# Recognizing a strand edge and a helical face with a nanobody

A site built from both strand and helix poses two chemical problems at once. An exposed strand offers backbone hydrogen bonds, which demand precise alignment, while helices present a mixture of nonpolar, polar and charged side chains. The target here, a bacterial addiction module antitoxin, presented such a site to a nanobody. Every structure and every effect on binding described below was computed, not measured.

Target sequence: MYTLLAKPAVEKDLYSINPKDLPALNEKIKSLMTQPRQSHTEKLRGTDGYRLRVGKYRILYEIDDKSKTVTVCKVLHRKEAYR

Starting nanobody: QVQLVESGGGLVQAGDSLRLSCAASGRTSSLINMGWFRQALGKEREFVAVINWQFGSTYYTDSVKGRFTISRDNAKNTVYLQMNSLKPEDTAVYYCARTSDHRLSLAVSPSEYSYWGQGTQVTVSS

Structure prediction before any mutation:
């Protein structure tokens, strides 16, 4: 089971999200502790970064297997995410 | 800065209930854990319960499962420990604690907590 951390920016990201969407988003973020690499996870080219889609949102995160740590870096609305 | 103030301790009989409160002041974040630890005379501080503020998920040490409930009041920036069916072995100083990092997983080790209250004594007599 991985330790789940967040960069400071994520607090603001989560605060700006429509409250009706937060339950599903929070469950998906929490799932990264047990399944940091899920079938719907996309590894971002040239980085240690990963992206996971949740409805209209994208969770950007990094995995450090040595320390067993997942760090959530950003939570973005679909229209603002790069792809 | 973060300050934590516990209240609600006291002397009770075995089988009684108590509710501890921990009021947090200063800069707050939803990306933290708040927990309860206890220290009995002559023993090391031990984990009791934790709540993740963002997710509301909880975890308890085995000896208190089914008897203790940790909860939060977001509006009052307060965490509670409801202690039912108290036993003499629950006698200890109870400490409220908070993590400093933006943490979304549950923290059960004292070393993961940066902010501590002064403690409140709970004494359970037979």
């Amino acid at each position: 089971m991985y330790t789940l951390l967040a960069k400071p920016a994520v607090e603001k990201d989560l605060y700006s999200i429509n409250p009706k969407d937060l339950p599903a988003l929070n469950e998906k973020i929490k799932s990264l502790m047990t399944q940091p690499r899920q079938s719907h996870t996309e590894k971002l080219r040239g980085t240690d970064g990963y992206r996971l889609r949740v409805g209209k949102y994208r969770i950007l995160y990094e995995i450090d297997d040595k320390s067993k740590t997942v760090t959530v870096c950003k939570v973005l609305h679909r229209k603002e995410a790069y792809r | 800065q973060v300050q934590l103030v516990e209240s609600g301790g006291g002397l009770v009989q075995a089988g009684d209930s108590l509710r501890l409160s921990c009021a947090a002041s200063g800069r707050t974040s939803s990306l933290i854990n708040m927990g309860w630890f206890r220290q009995a005379l002559g023993k090391e501080r031990e984990f009791v319960a934790v709540i993740n503020w963002q997710f509301g998920s909880t975890y308890y040490t085995d000896s208190v499962k089914g008897r203790f409930t940790i909860s939060r009041d977001n509006a009052k920036n307060t965490v509670y420990l409801q202690m039912n069916s108290l036993k003499p072995e629950d006698t200890a100083v109870y400490y409220c604690a908070r993590t400093s990092d933006h943490r979304l997983s549950l923290a059960v080790s004292p070393s993961e907590y940066s902010y501590w209250g002064q403690g409140t004594q709970v004494t359970v007599s037979s």

Residues are numbered sequentially along each chain, without antibody conventions. In the starting model, the binder's CDR3 loop ran along the target strand, pairing its backbone with target L4 and A6. CDR1 met target E11, and CDR2 rested against the helical target residues L14, N26, I29 and K30. Each trial was made from, and compared with, the best design so far, called the reference.

## Trial 1: R103Y+S105T

R103Y+S105T was computed to be unfavorable. In the reference, binder R103 only grazed the target strand, whereas S105 hydrogen-bonded to the backbone of target L4 and lay against T3 and M33. Threonine keeps a hydroxyl but adds a methyl branch, which might crowd this junction. The variant could not be placed reliably, so the cause remained uncertain.

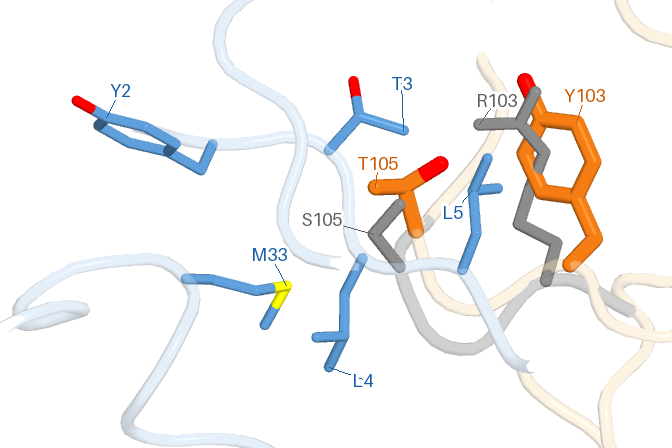
S105T and R103Y laid onto the reference pose near target T3, L4, L5 and M33, with old side chains gray, new ones orange and target residues blue. These views use one predicted model apiece and draw its polar contacts as dashes; the discussion ignores those that don't recur across predictions.

## Trial 2: S29F+F55L

The calculation disfavored S29F+F55L. Binder S29 had hydrogen-bonded to target E11, and binder F55 had covered target N26, I29 and K30. One substitution removed a hydroxyl and the other shrank a broad nonpolar surface. Either could have mattered, but no dependable model of the complex emerged.

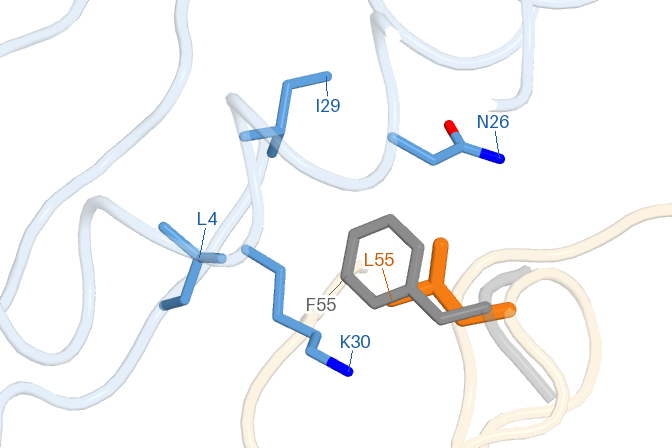
F55L superimposed on the reference pose, beside target N26, I29 and K30.

## Trial 3: Q54Y+S105M

Q54Y+S105M gave a poorer predicted binder. Binder Q54 had touched target L14, while binder S105 had bonded to the strand at target L4. Both side chains grew, and methionine lacks serine's hydroxyl. With the variant's position on the target unresolved, the two effects could not be separated.

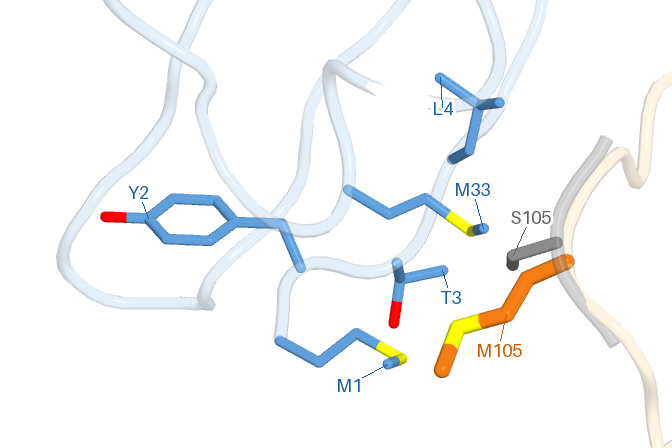
S105M with target T3, L4 and M33.

## Trial 4: L31Y+Q54H

L31Y+Q54H was disfavored by the calculation. Rings replaced the side chains of binder L31, which had leaned on target E11, and binder Q54, next to target L14. Rigid rings may have been harder to accommodate, although there was no trustworthy geometry against which to check that idea.

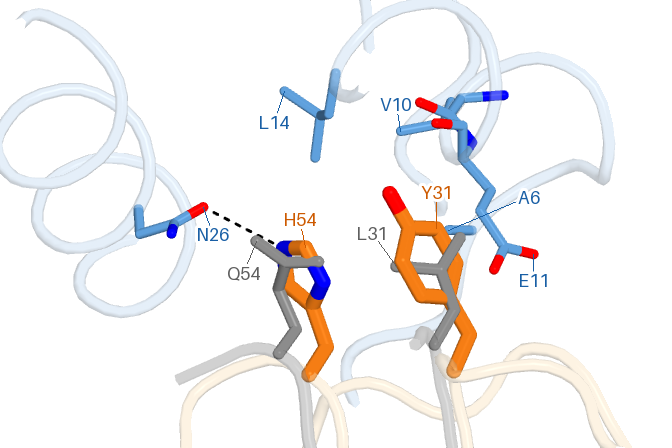
L31Y and Q54H near target E11, L14 and N26.

## Trial 5: L104S+S105P

With L104S+S105P, the nanobody was a poorer predicted binder. Both original residues had made backbone hydrogen bonds with target L4, and the binder's leucine had also rested against target L4 and A6. Serine offers little nonpolar surface, and proline has no backbone NH to donate. Weakened strand pairing was a plausible inference, though the new contacts could not be established.

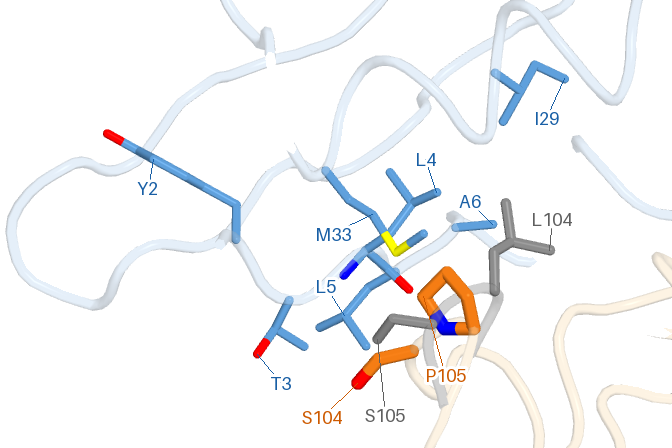
L104S and S105P overlaid on the reference pose, along target T3, L4, L5 and A6.

## Trial 6: S30R+S57D

S30R+S57D was computed to be strongly favorable. Binder S30 had scarcely reached target E11, but R30 bonded to it through the backbone and laid its side chain against target Y15. Binder S57 had only brushed target K30, with which D57 now formed a salt bridge. Binder S105 lost contact with target M33.

Arginine's flat guanidinium group suits an aromatic neighbor, and aspartate complements lysine's charge. Both marginal positions had acquired suitable partners, so neither could take sole credit. This variant replaced the starting design as the reference.

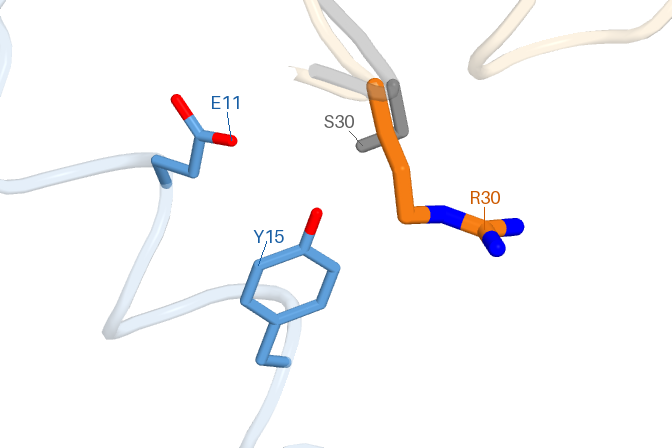
S30R beside target E11 and Y15.

## Trial 7: L104F+S105D

L104F+S105D produced a much poorer predicted binder. Binder F104 kept its backbone bond with target L4 and reached further, to target V10, L14, I29 and V72. Binder D105, however, lost serine's hydrogen bonds to target L4. In CDR2, Q54 parted from target L14 and N26, and F55 from target I29.

A carboxylate beside the nonpolar target L4 and M33 may have been costly, and the larger ring may have displaced CDR2. Wider contact at one position did not rescue the pair.

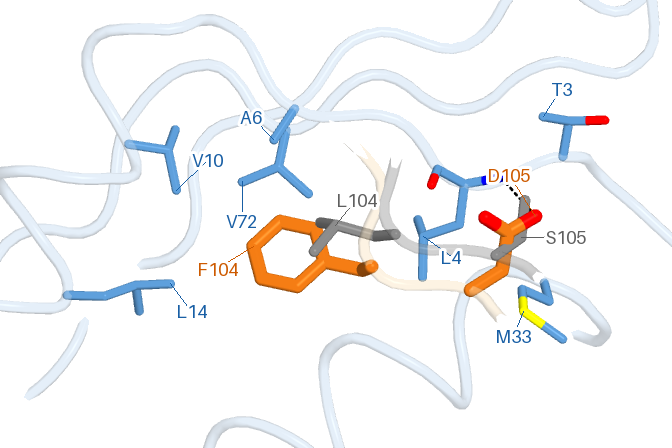
L104F and S105D among target L4, A6, V10, L14, M33 and V72.

## Trial 8: S29Y+Q54Y

S29Y+Q54Y was favored by the calculation. Binder Y29 exchanged serine's hydrogen bond to target E11 for a packing contact. Binder Y54 preserved glutamine's contact with target L14 and its hydrogen bond to N26, while also settling against target Y15 and N26. Elsewhere, binder L31 gained target L14 and binder F55 lost target I29.

Tyrosine's ring and hydroxyl appeared to suit this partly polar helical surface. Q54Y had also occurred in trial 3, suggesting that S105M or the earlier background was the difficulty there. Both tyrosines entered the reference.

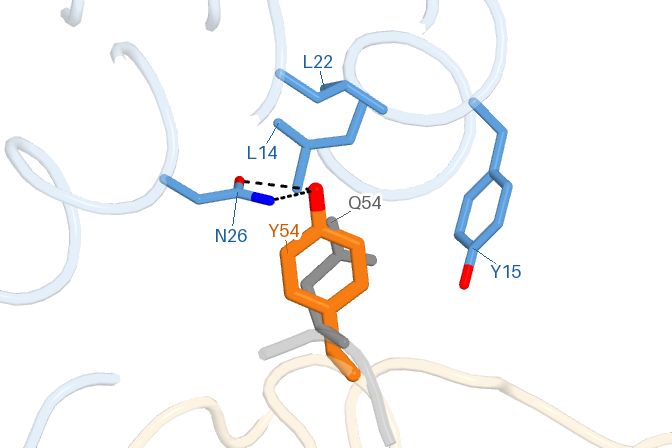
Q54Y with target L14, Y15, L22 and N26.

## Trial 9: H102F+S105P

The pair H102F+S105P was computed to be unfavorable. Binder H102 had made a backbone bond with target A6 and touched P8. F102 lost both interactions and lay along target L4, L5 and A6. Binder P105 touched only target T3, with no hydrogen bonds to L4. Between them, binder R103 gained target T3, and L104 traded target A6 for M33. The loop seemed to have slipped along the strand, as proline's missing NH might encourage.

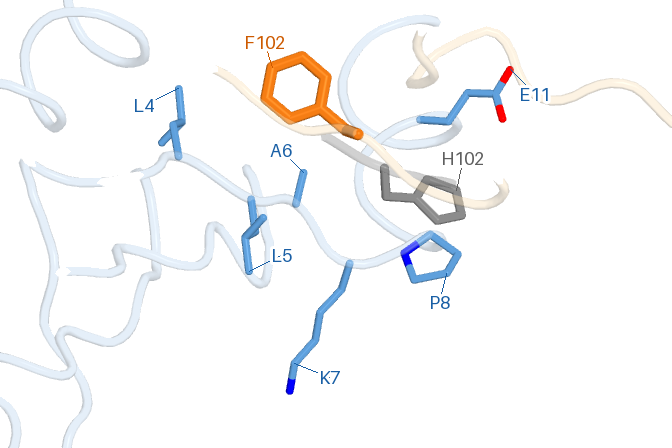
H102F near target L4, L5, A6 and P8.

## Trial 10: L31V+H102F

L31V+H102F gave a better predicted binder. The smaller binder V31 gave up leucine's contacts with target V10 and L14, but stayed against E11 and gained a backbone hydrogen bond to it. Binder F102 retained histidine's backbone bond with target A6 and its contacts with A6 and P8, although binder L104 drew away from A6.

Valine may have let CDR1 sit closer, and a phenyl ring suits nonpolar alanine and proline. Because F102 paired normally here, proline became the likelier cause of the slippage in trial 9. Both substitutions were carried forward.

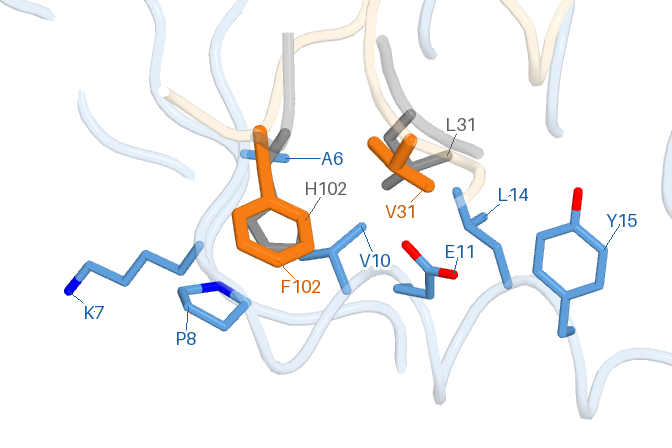
H102F and L31V with target A6, P8, V10, E11 and L14.

## Trial 11: R103T+L104M

R103T+L104M was strongly disfavored by the calculation. Binder T103 touched target L5, as arginine had. Binder M104 kept the backbone bond with target L4 and added contacts with A6 and I29. The visible loss was in another loop, where binder V31 no longer bonded to target E11. These contacts did not readily explain so large a penalty.

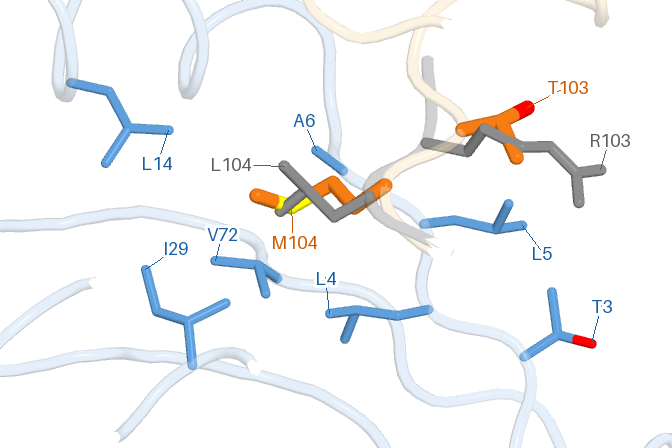
L104M and R103T near target L4, L5, A6 and I29.

## Trial 12: T28S+R30L

The variant carrying T28S+R30L was a poorer predicted binder. Binder position 28 remained at the fringe of target E11. Binder L30 kept the backbone bond to E11 and the contact with target Y15, but binder Y54 lost its own contact with Y15. Removing a positive charge near the acidic E11 may also have contributed, although no salt bridge had been modelled there.

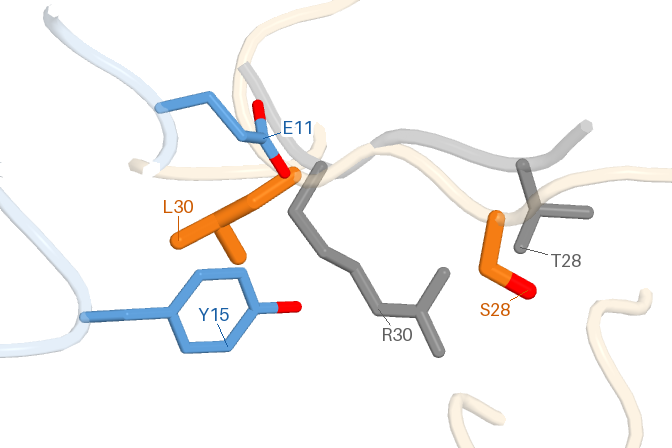
R30L and T28S beside target E11 and Y15.

## Trial 13: L104H+S105Q

For L104H+S105Q, the computed effect was highly unfavorable. Binder L104 and S105 had both lain against target L4 and paired with its backbone. A polar ring in place of leucine and a long amide in place of serine probably fitted this close approach poorly, but the calculation found no convincing arrangement of the complex.

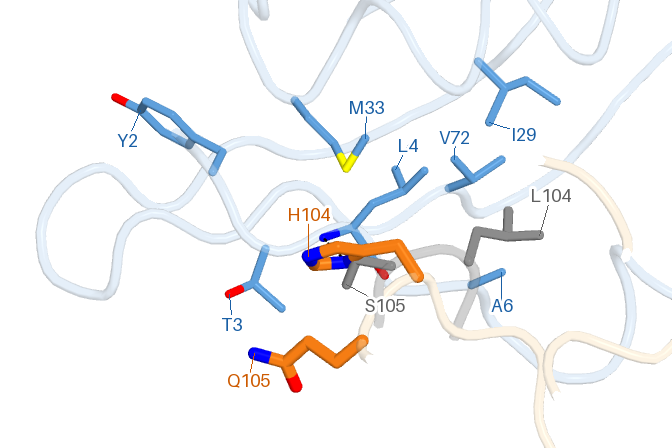
L104H and S105Q with target T3, L4, A6 and M33.

## Trial 14: Y54Q+F102L

Y54Q+F102L was disfavored by the calculation. Binder Q54 retained target L14 but lost tyrosine's contacts with Y15 and N26, including the hydrogen bond. Binder L102 reproduced phenylalanine's interactions with target A6 and P8. New contacts from binder V31 to target A6 and from binder F55 to target I29 did not compensate. The losses pointed toward position 54, without excluding a cost at 102.

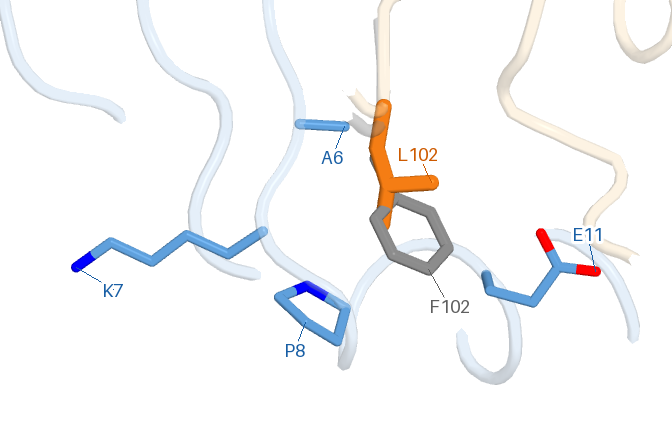
F102L near target A6, K7, P8 and E11.

## Trial 15: R30S+F102Y

R30S+F102Y made the nanobody a far poorer predicted binder. Binder S30 kept arginine's partners, target E11 and Y15, and added hydrogen bonds to both, while binder Y102 kept phenylalanine's contacts. Elsewhere, binder V31 lost its bond to target E11, binder Y54 left target N26 for L22 and the backbone of L14, and binder D57 bonded to N26 instead. The new hydrogen bonds apparently did not repay the loss of arginine or the rearrangement of neighboring residues.

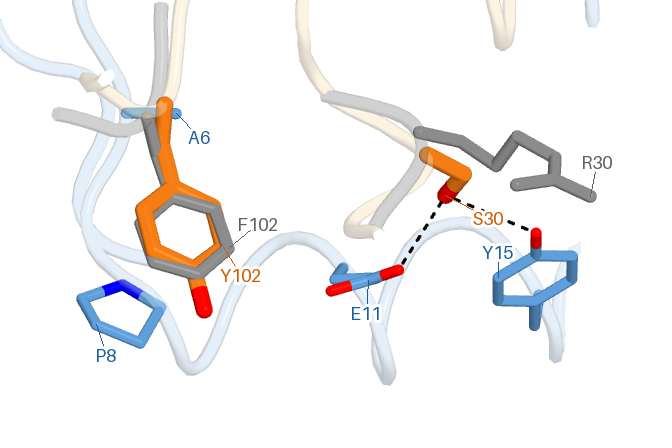
F102Y and R30S with target A6, P8, E11 and Y15.

## Trial 16: Y29S+R30S

Y29S+R30S, which restored the original serines, was computed to be unfavorable. Binder S29 regained its hydrogen bond to target E11, and binder S30 kept its backbone bond there while hydrogen-bonding to target Y15. Yet neither binder position 30 nor Y54 now packed against Y15, and binder V31 lost its bond to E11. Covering this patch seemed to matter more than supplying small hydrogen-bond donors.

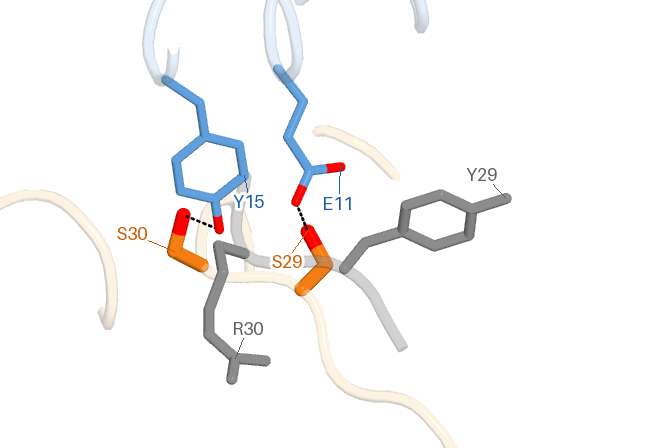
R30S and Y29S beside target E11 and Y15.

## Trial 17: R30K+Y54S

R30K+Y54S was heavily disfavored by the calculation. The binder's new lysine preserved arginine's charge and its interactions with target E11 and Y15. Binder S54, by contrast, hardly reached target L14 and lost Y15 and N26 altogether. In CDR3, L104 regained target A6, and S105 exchanged target T3 for M33. Removal of the tyrosine ring was the likelier cause, though lysine was never tested alone.

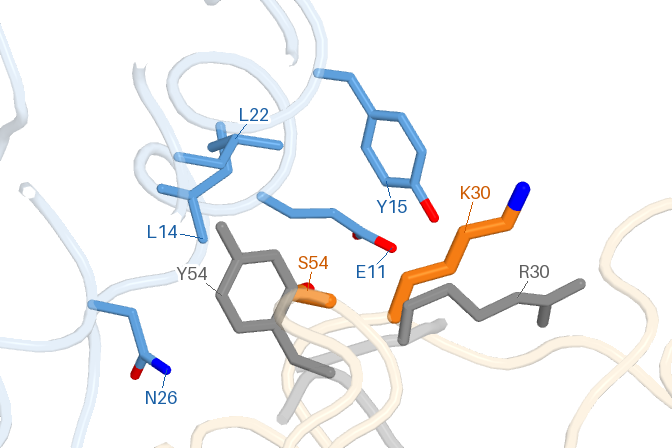
R30K and Y54S with target E11, L14, Y15, L22 and N26.

## The resulting design

The best design was the one from trial 10, carrying S29Y+S30R+L31V+Q54Y+S57D+H102F. It was a far better predicted binder than the starting nanobody, and its interface was modelled with confidence.

Final sequence: QVQLVESGGGLVQAGDSLRLSCAASGRTYRVINMGWFRQALGKEREFVAVINWYFGDTYYTDSVKGRFTISRDNAKNTVYLQMNSLKPEDTAVYYCARTSDFRLSLAVSPSEYSYWGQGTQVTVSS

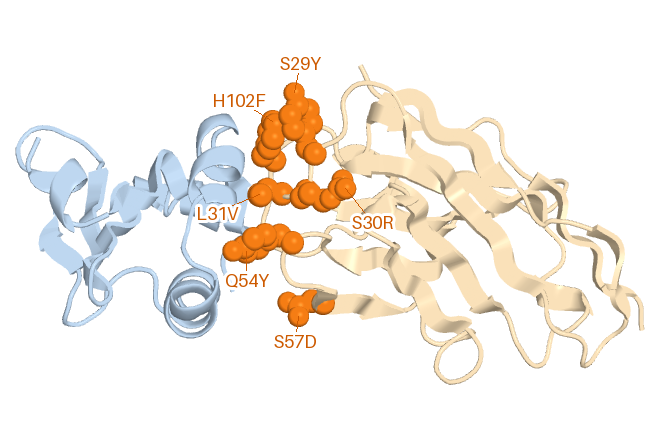
The whole final complex, with the target pale blue, the binder pale orange and side chains that differ from the start as orange spheres.

## What this target asks of a binder

Because substitutions came in pairs, preferences at single positions remained inferences. On the helices, the predictions favored broad side chains with polar groups: binder Y29 against target E11, binder R30 against target Y15, and binder Y54 across target L14, Y15 and N26. A compact V31 joined R30 in offering binder backbone to E11. Target K30 was met by the binder's aromatic F55 and acidic D57.

Along the strand, the predictions favored intact backbone pairing with target L4 and A6, supported in the binder by a nonpolar ring at 102, arginine at 103, leucine at 104 and a small serine at 105. They disfavored every pair that altered L104 or S105, or that removed R30 or Y54, even when new contacts appeared. The predicted preference was to leave that strand-pairing segment undisturbed and to build complementary surface and charge around it.